The target is probable cold shock protein A, from bacteria.

Target sequence: MQQGIVKWFNAEKGFGFISPDDGSADIFVHYTEIVGSGFRTLEEDQRVEFEVGRSAKGLQAQRVTLLGA

Starting nanobody binder, numbered sequentially along the chain: QVQLVESGGGLVQPGGSLRLSCAASGSITDDKLYGWYRQAPGKQRELVAHIFGGDRTNYADSVKGRFTISRDNAKNTVYLQMNSLKPEDTAVYYCNEQDVSSGSFSYDGSGENDSWGQGTQVTVSS

A model of the two together, with the target as the first chain:
């Protein structure tokens, strides 16, 4: 698990990018990877915990959990 | 699916600048992810920069501070301003439009995509 800050997220299109705390490149996040039963959305500057996974389309954040929402 | 045509490449000395253009056959829209990618011979294609919604940008670490992606909706064009060019920037540069809402895309350039243009060659050599 890694931590990062939501750089931006578009709720209408359901995707965005997270800036990881370790200084690695911004990582893509799709709303289907947001853990929870409520809103599957993120807001700029929210702190998150996530895993990095590889799909056929590239690296992405998986199992994204909001921290301190 | 819009047609995208890249231009502005060429031969330039280290430290020089180029501005790449990506002309769209239709309107540039706020609901798509526009990006520049590059592929050097024998290497995998890699992300250079993204723009979404006109002001949401992301850059590869290797180009931060040197390259700027922008768009001009009136001209249906996405730009890549490349400054302080290095020999390592030598590659074919591709413009790409992706609809990321359905999950069928390759945001980091490591996978296959069906929406690539023919590309424009940038060569940085003394």
């Amino acid at each position: 698990m890694q931590q990062g800050i939501v750089k931006w997220f578009n709720a209408e299109k359901g995707f965005g990018f997270i800036s990881p705390d370790d200084g690695s490149a911004d990582i893509f996040v799709h709303y289907t990877e947001i853990v929870g039963s409520g809103f599957r959305t993120l807001e700029e500057d929210q702190r998150v915990e996530f895993e990095v996974g590889r799909s056929a389309k590239g690296l992405q954040a998986q199992r994204v959990t909001l921290l301190g929402a | 699916q819009v047609q995208l045509v890249e231009s502005g490449g060429g031969l330039v000395q280290p430290g020089g600048s180029l501005r790449l253009s990506c002309a769209a056959s239709g309107s540039i829209t706020d609901d798509k992810l526009y990006g520049w990618y590059r592929q050097a011979p024998g290497k995998q294609r890699e992300l250079v920069a993204h723009i979404f919604g006109g002001d949401r940008t992301n850059y590869a670490d290797s180009v931060k501070g040197r390259f700027t992606i922008s768009r001009d909706n009136a001209k249906n064009t996405v730009y890549l301003q490349m400054n302080s060019l290095k020999p390592e920037d030598t590659a074919v540069y591709y413009c790409n439009e992706q609809d990321v809402s359905s999950g069928s895309f390759s945001y980091d350039g490591s996978g296959e995509n069906d929406s690539w243009g023919q590309g424009t060659q940038v060569t940085v050599s003394s």

Every structure and outcome here comes from computer prediction, and no binding was measured.

Step 1. Do the binder mutations T57F and N58W leave the predicted affinity of the starting design, our first reference, intact?

Result: No, predicted affinity drops. In the reference's CDR2, T57 makes a backbone hydrogen bond to target K7, and N58 rests against target F17. The variant cannot be placed reliably, perhaps because two adjacent large rings crowd this spot.

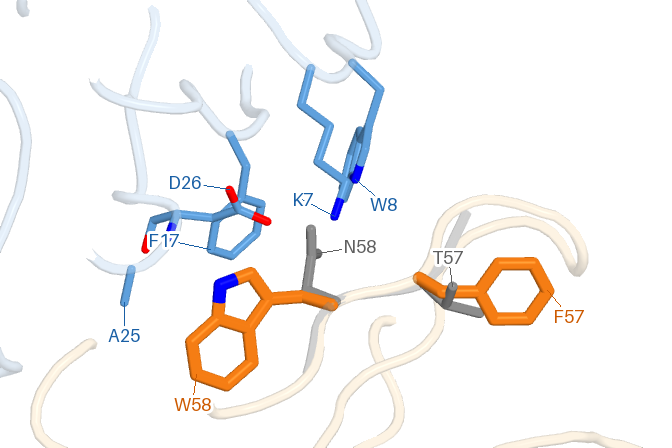
T57F and N58W overlaid on the reference pose near target K7, W8 and F17, with old side chains gray, new ones orange and target residues blue. Each close-up shows one of several predicted models, with close polar atoms joined by dashes; the text counts only contacts that most of the models share.

Step 2. Do F52S and G103D damage the modelled interface?

Result: Yes, binding likely suffers, and the binder's position becomes uncertain. F52 in CDR2 lies against target W8, N10, K13 and F15, a surface serine is too small to cover. G103 in CDR3 only grazes target K57, so losing the ring is the likelier cause.

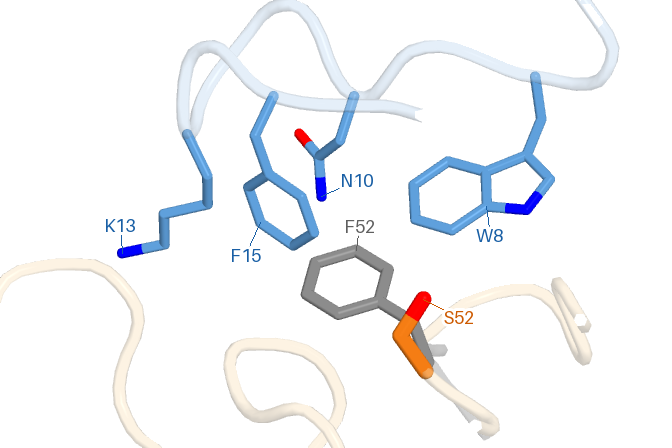
F52S beside target W8, N10, K13 and F15.

Step 3. What do R56T and Y107S do to the interaction with the target?

Result: They loosen the predicted interaction, leaving no dependable pose. R56 in CDR2 leans on target W8. Y107 in CDR3 contacts target F28, G58 and L59 and hydrogen-bonds to the backbone of K57 and L59. Both replacements are short and probably give up contact area.

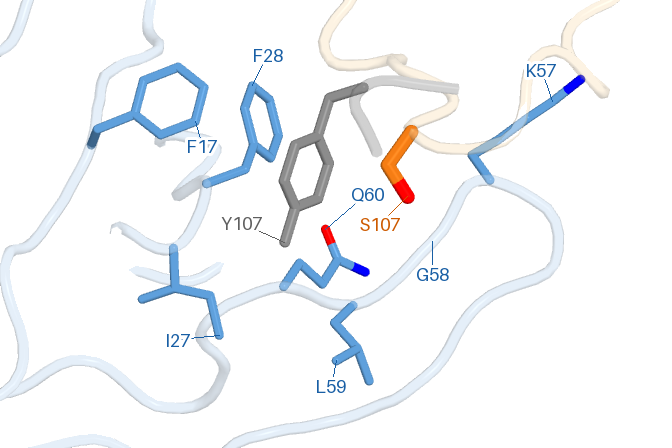
Y107S overlaid on the reference pose near target F28, G58 and L59.

Step 4. Does affinity survive R56T combined with Y107G?

Result: No, predicted affinity falls, again without a settled pose. Glycine removes the whole side chain that meets target F28 and may make CDR3 floppier. Since R56T is present here too, neither this loss nor the previous one can be assigned to position 107 alone.

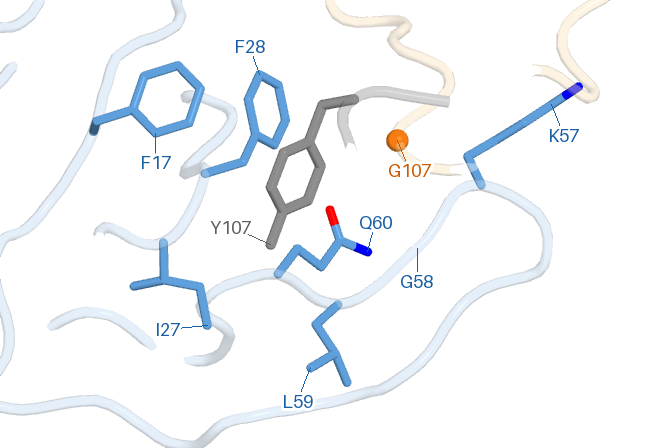
Y107G overlaid on the reference pose near target F28, G58 and L59.

Step 5. Would R56W and S106D harm the interface?

Result: Yes, binding is expected to suffer, and no clear pose emerges. Tryptophan could in principle stack on target W8, but it lacks the charge and flexibility of R56. S106 in CDR3 only brushes target K57, and an acid placed near that lysine does not rescue the pair.

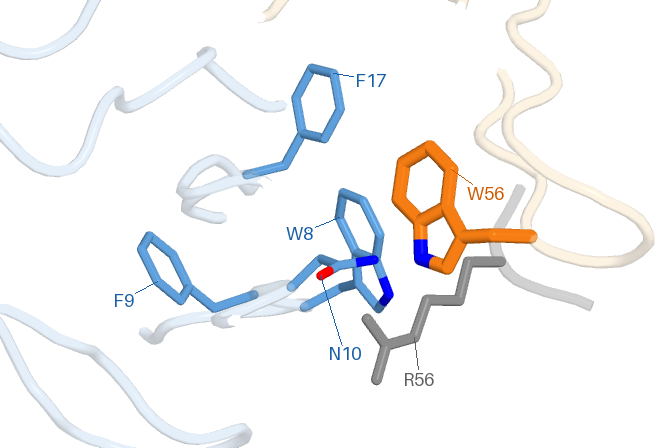
R56W beside target W8, F9 and N10.

Step 6. How do L33I and V100N affect the interaction?

Result: They weaken it in the prediction, and the docking becomes unreliable. L33 in CDR1 has only marginal contact with target F15, whereas V100 in CDR3 sits against target F15 and F28. A polar amide plausibly suits those two greasy rings less well than valine does.

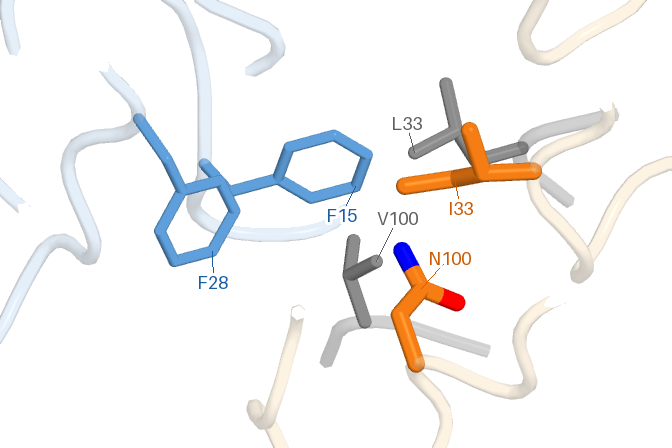
L33I and V100N beside target F15 and F28.

Step 7. Is affinity preserved with D31E and Y107M?

Result: No, computed affinity declines, with no trustworthy pose. D31 in CDR1 forms a salt bridge with target K13, and glutamate keeps the necessary charge. Methionine is the more drastic change, since it has neither the flat ring nor the hydroxyl of Y107.

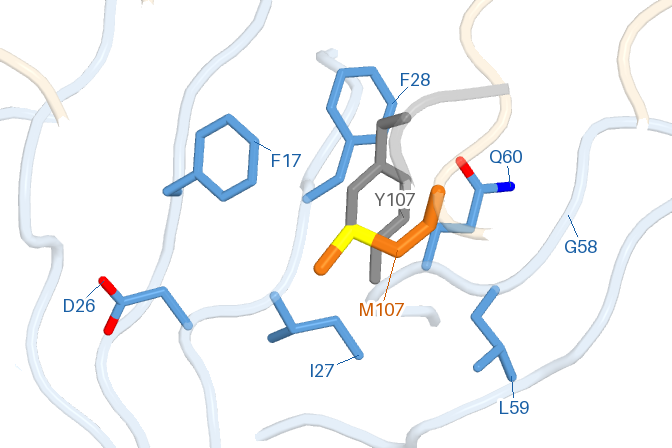
Y107M near target F28, G58 and L59.

Step 8. Do S104G and S106N damage the interface?

Result: No, binding likely holds, and the reference is unchanged. In CDR3, S104 has no stable contact, while G104 makes a backbone hydrogen bond to target Q60. N106 gives up the faint touch on target K57.

Elsewhere, binder L33, N58 and F105 gain contacts with target F15, D26 and F17, respectively. Binder D31 loses its salt bridge, and Y107 loses its packing on target F28 and its bond to target K57. These changes appear to cancel.

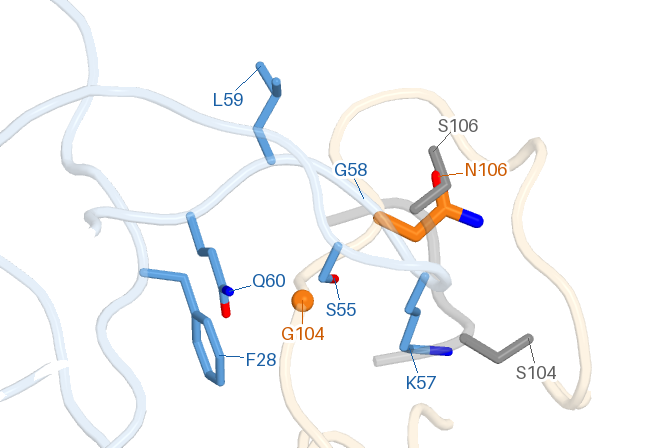
S104G and S106N near target K57 and Q60, with the old binder overlaid on the new pose.

Step 9. What happens to the interaction with T57Q and Y107H?

Result: It is predicted to loosen, and the pose is left in doubt. The bond from T57 to target K7 uses the backbone, which glutamine retains, though local shape may change. Histidine keeps a ring at 107, but a smaller, more polar one that may fit target F28 and L59 poorly.

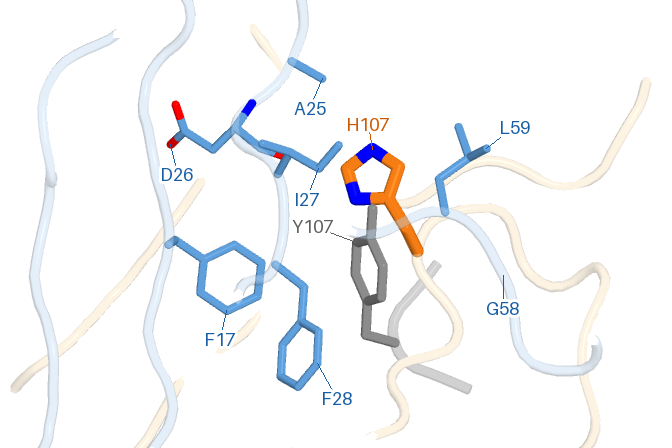
Y107H near target F28, G58 and L59.

Step 10. Do N58S and S104W leave affinity intact?

Result: Predicted affinity actually increases, and this variant becomes the reference. S58 trades asparagine's contact with target F17 for a hydrogen bond to target D26. Where S104 made no lasting contact, W104 lies along target G53, R54, S55, K57, G58, L59 and Q60. That broad coverage probably helps, although neither mutation is tested alone.

The pose also shifts. Binder L33 settles on target F15 and F17, G103 makes a backbone hydrogen bond to target Q60, and D31 loses its salt bridge. Binder Y107 gives up its F28 packing and K57 bond, and now hydrogen-bonds to the backbone of target D26 and F28.

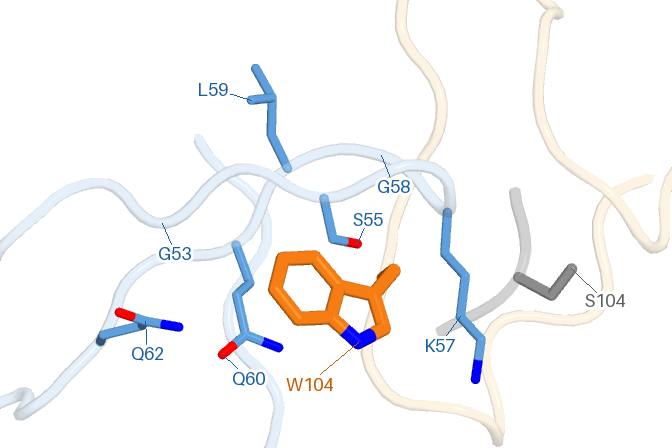
S104W near target G53, S55, K57 and Q60, with the old binder overlaid on the new pose.

Step 11. Would H50I and Y107V hurt the interface?

Result: Yes, binding likely suffers. In CDR2, I50 meets target F17 just as H50 does. V107 still touches target L59 but loses both hydrogen bonds to the backbone of target D26 and F28, suggesting that this position needs tyrosine's reach and polar tip.

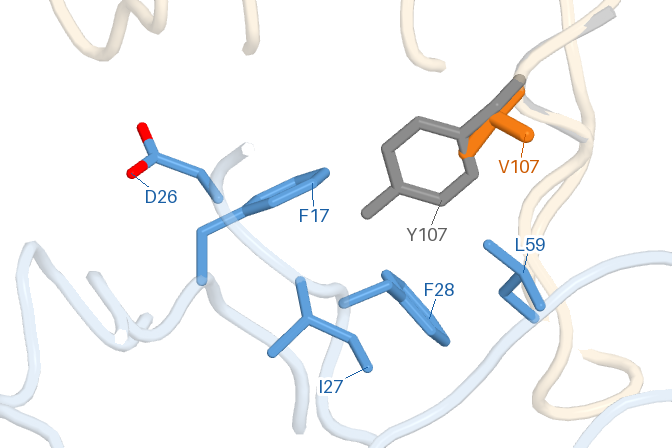
Y107V near target D26, F28 and L59.

Step 12. What do R56Y and V100I do to the interaction?

Result: They loosen the modelled interaction, and the binder has no convincing placement. Tyrosine replaces the flexible cation on target W8 with a neutral ring. Isoleucine stays hydrophobic but adds a carbon against target F15 and F28, where room may be limited. Either could be responsible.

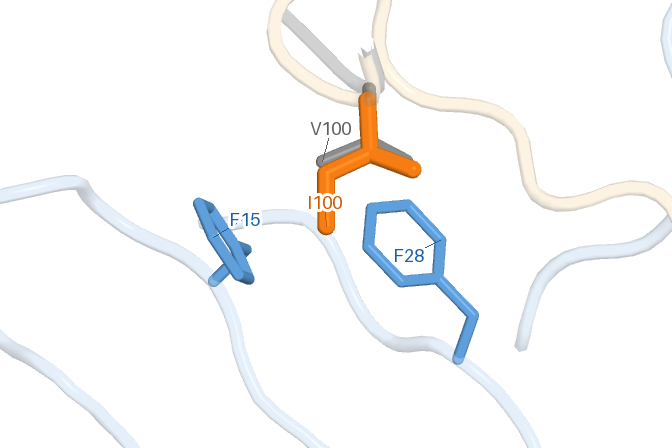
V100I beside target F15 and F28.

Step 13. Does affinity hold with D31E and L33I?

Result: Predicted affinity in fact rises sharply, and both mutations enter the reference. D31 merely touches target K13, while E31, one carbon longer, forms a salt bridge with it. I33 contacts target F15 and F17 as leucine does, perhaps with a better fit. Each mutation appeared earlier in a losing pair, so a partner mutation or a different background can evidently change the verdict.

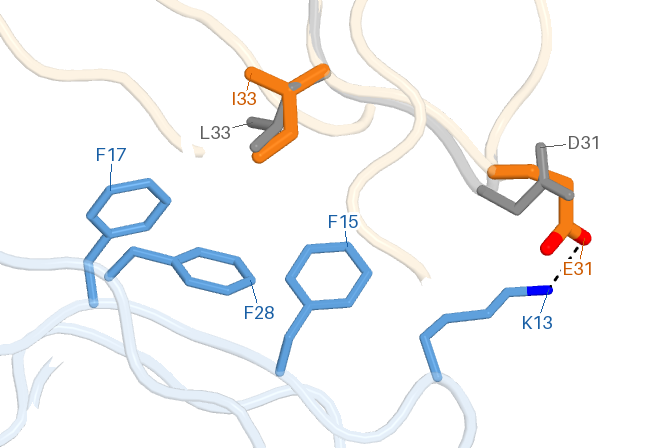
D31E and L33I beside target K13, F15 and F17.

Step 14. Do E31D and R56K damage the interface?

Result: No, binding is expected to stay about the same, and the reference stands. The shorter D31 touches target K13 without the salt bridge, while K56 rests on target W8 as arginine does. Either both changes matter little or one offsets the other.

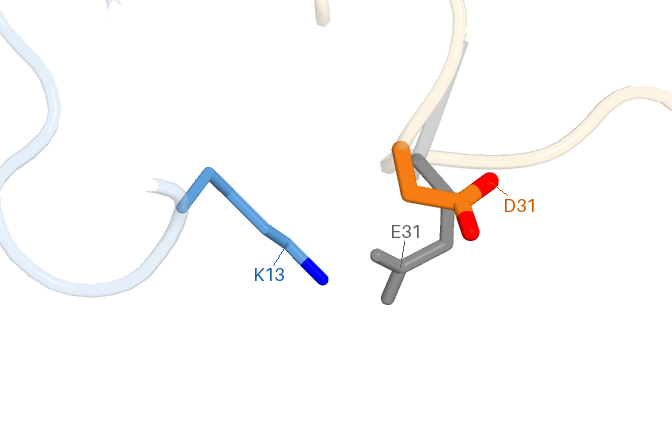
E31D beside target K13.

Step 15. How do E31D and F52Y affect the interaction?

Result: They weaken the predicted interaction. D31 loses the salt bridge and scarcely reaches target K13. Y52 stays on target W8 and F15 and swaps packing against target N10 for a hydrogen bond, while binder I33 gains contact with target F28. The new contacts apparently do not cover the cost.

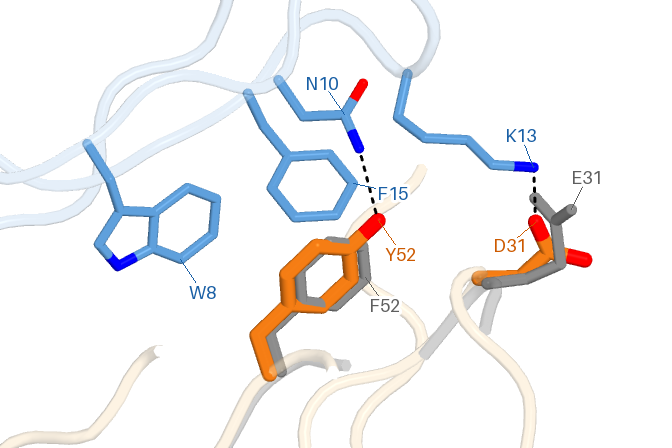
E31D and F52Y beside target W8, N10, K13 and F15.

Step 16. Is affinity intact after E31D and D114N?

Result: No, predicted affinity drops. The salt bridge to target K13 again dwindles to a slight touch, and CDR3 position 114 has no steady target contact with either residue. CDR2 also slips: F52 moves from target N10 to F17, H50 loses target F17, and T57 loses its bond to target K7.

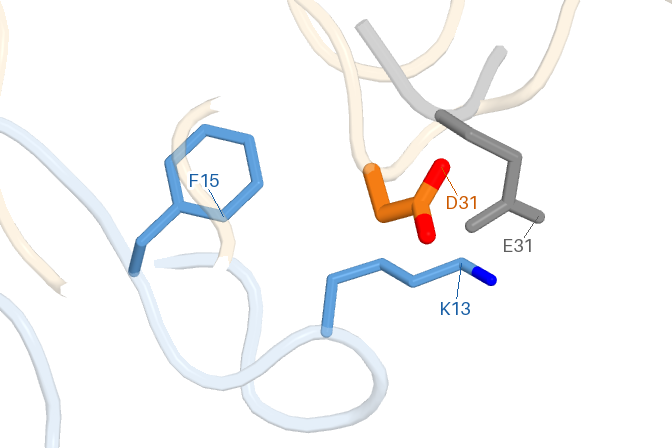
E31D near target K13 and F15.

Step 17. Would R56K and D114N harm the interface?

Result: No, they likely benefit binding, and both join the reference. K56 keeps arginine's contact with target W8, and N114, like aspartate, has no stable target contact, so the contacts do not explain the gain. Each of these mutations fared less well alongside E31D, which supports keeping glutamate at 31.

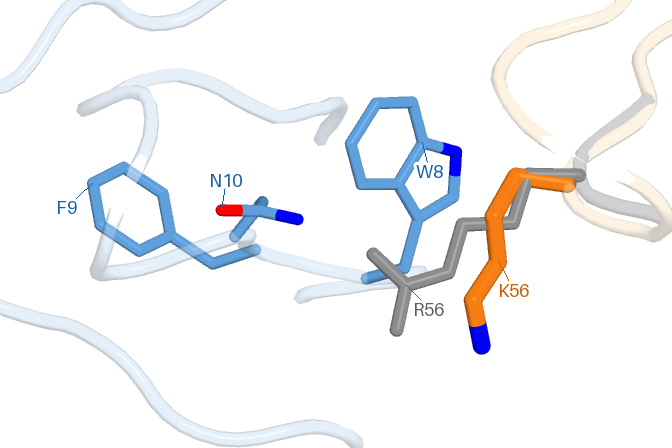
R56K beside target W8, F9 and N10.

Step 18. What do F105T and Y107I do to the interaction?

Result: They loosen it greatly in the prediction, and no reliable pose remains. In CDR3, F105 lies on target F17 and F28 and pairs its backbone with target L59, while Y107 bonds to the backbone of target D26 and F28. Two short, branched residues probably cannot replace that ring packing and reach.

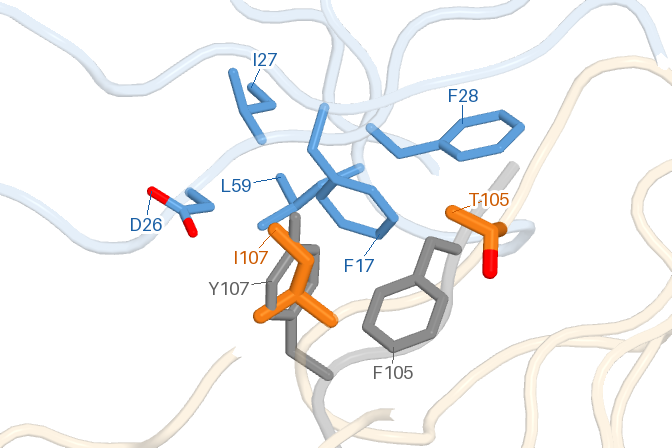
F105T and Y107I near target F17, D26, F28 and L59.

Step 19. Do V100D and W104Y leave affinity intact?

Result: No, predicted affinity falls steeply, and the pose cannot be pinned down. Aspartate puts a charge where V100 meets target F15 and F28, which is likely costly. Tyrosine offers less surface than W104 for the target stretch from G53 to Q60.

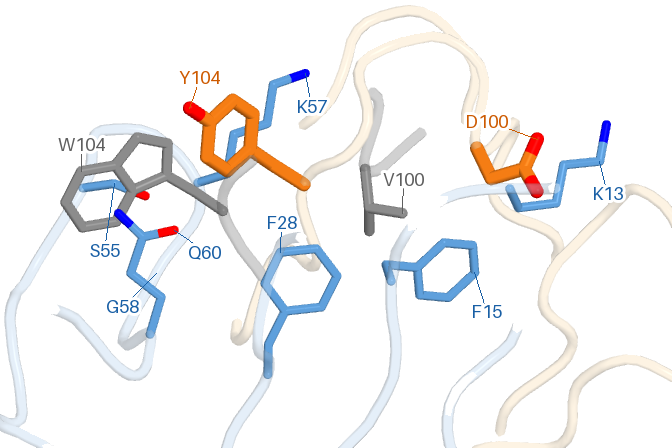
V100D and W104Y near target F15, F28, K57 and Q60.

The best design is the reference from step 17. It carries D31E, L33I, R56K, N58S, S104W and D114N, has a confidently modelled interface, and is predicted to bind far better than the start.

Final sequence: QVQLVESGGGLVQPGGSLRLSCAASGSITDEKIYGWYRQAPGKQRELVAHIFGGDKTSYADSVKGRFTISRDNAKNTVYLQMNSLKPEDTAVYYCNEQDVSSGWFSYDGSGENNSWGQGTQVTVSS

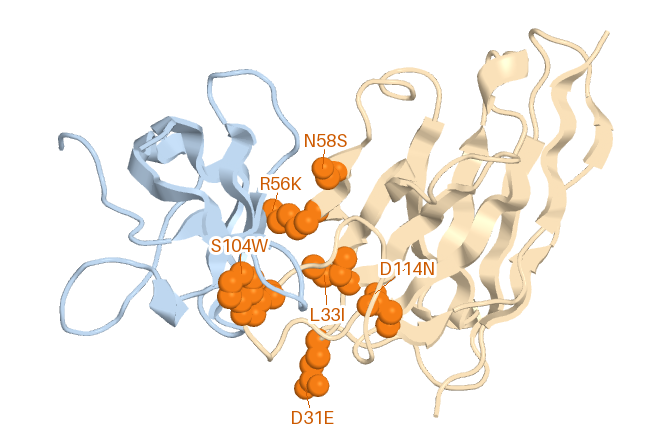
The final complex, with the target pale blue, the binder pale orange and side chains that differ from the start as orange spheres.

The predictions favor a binder that covers the target's exposed aromatic residues, W8, F15, F17 and F28. On the binder, that means rings at F52 and F105, compact hydrophobic side chains at I33 and V100, H50 against target F17, and a flexible cation, here K56, on target W8. They also favor a broad tryptophan at 104 along the target stretch from G53 to Q60.

Around this core, the preferred polar contacts are binder E31 reaching target K13, S58 bonding to target D26, and Y107 bonding to the backbone of target D26 and F28. Backbone hydrogen bonds from binder T57, G103 and F105 to target K7, Q60 and L59, respectively, complete the interface.

The predictions argue against shrinking the rings at binder positions 52, 104, 105 and 107, putting polar or charged groups at 100, placing bulky aromatics at 56 to 58, and shortening E31. Because mutations always come in pairs here, each single-position preference remains an inference.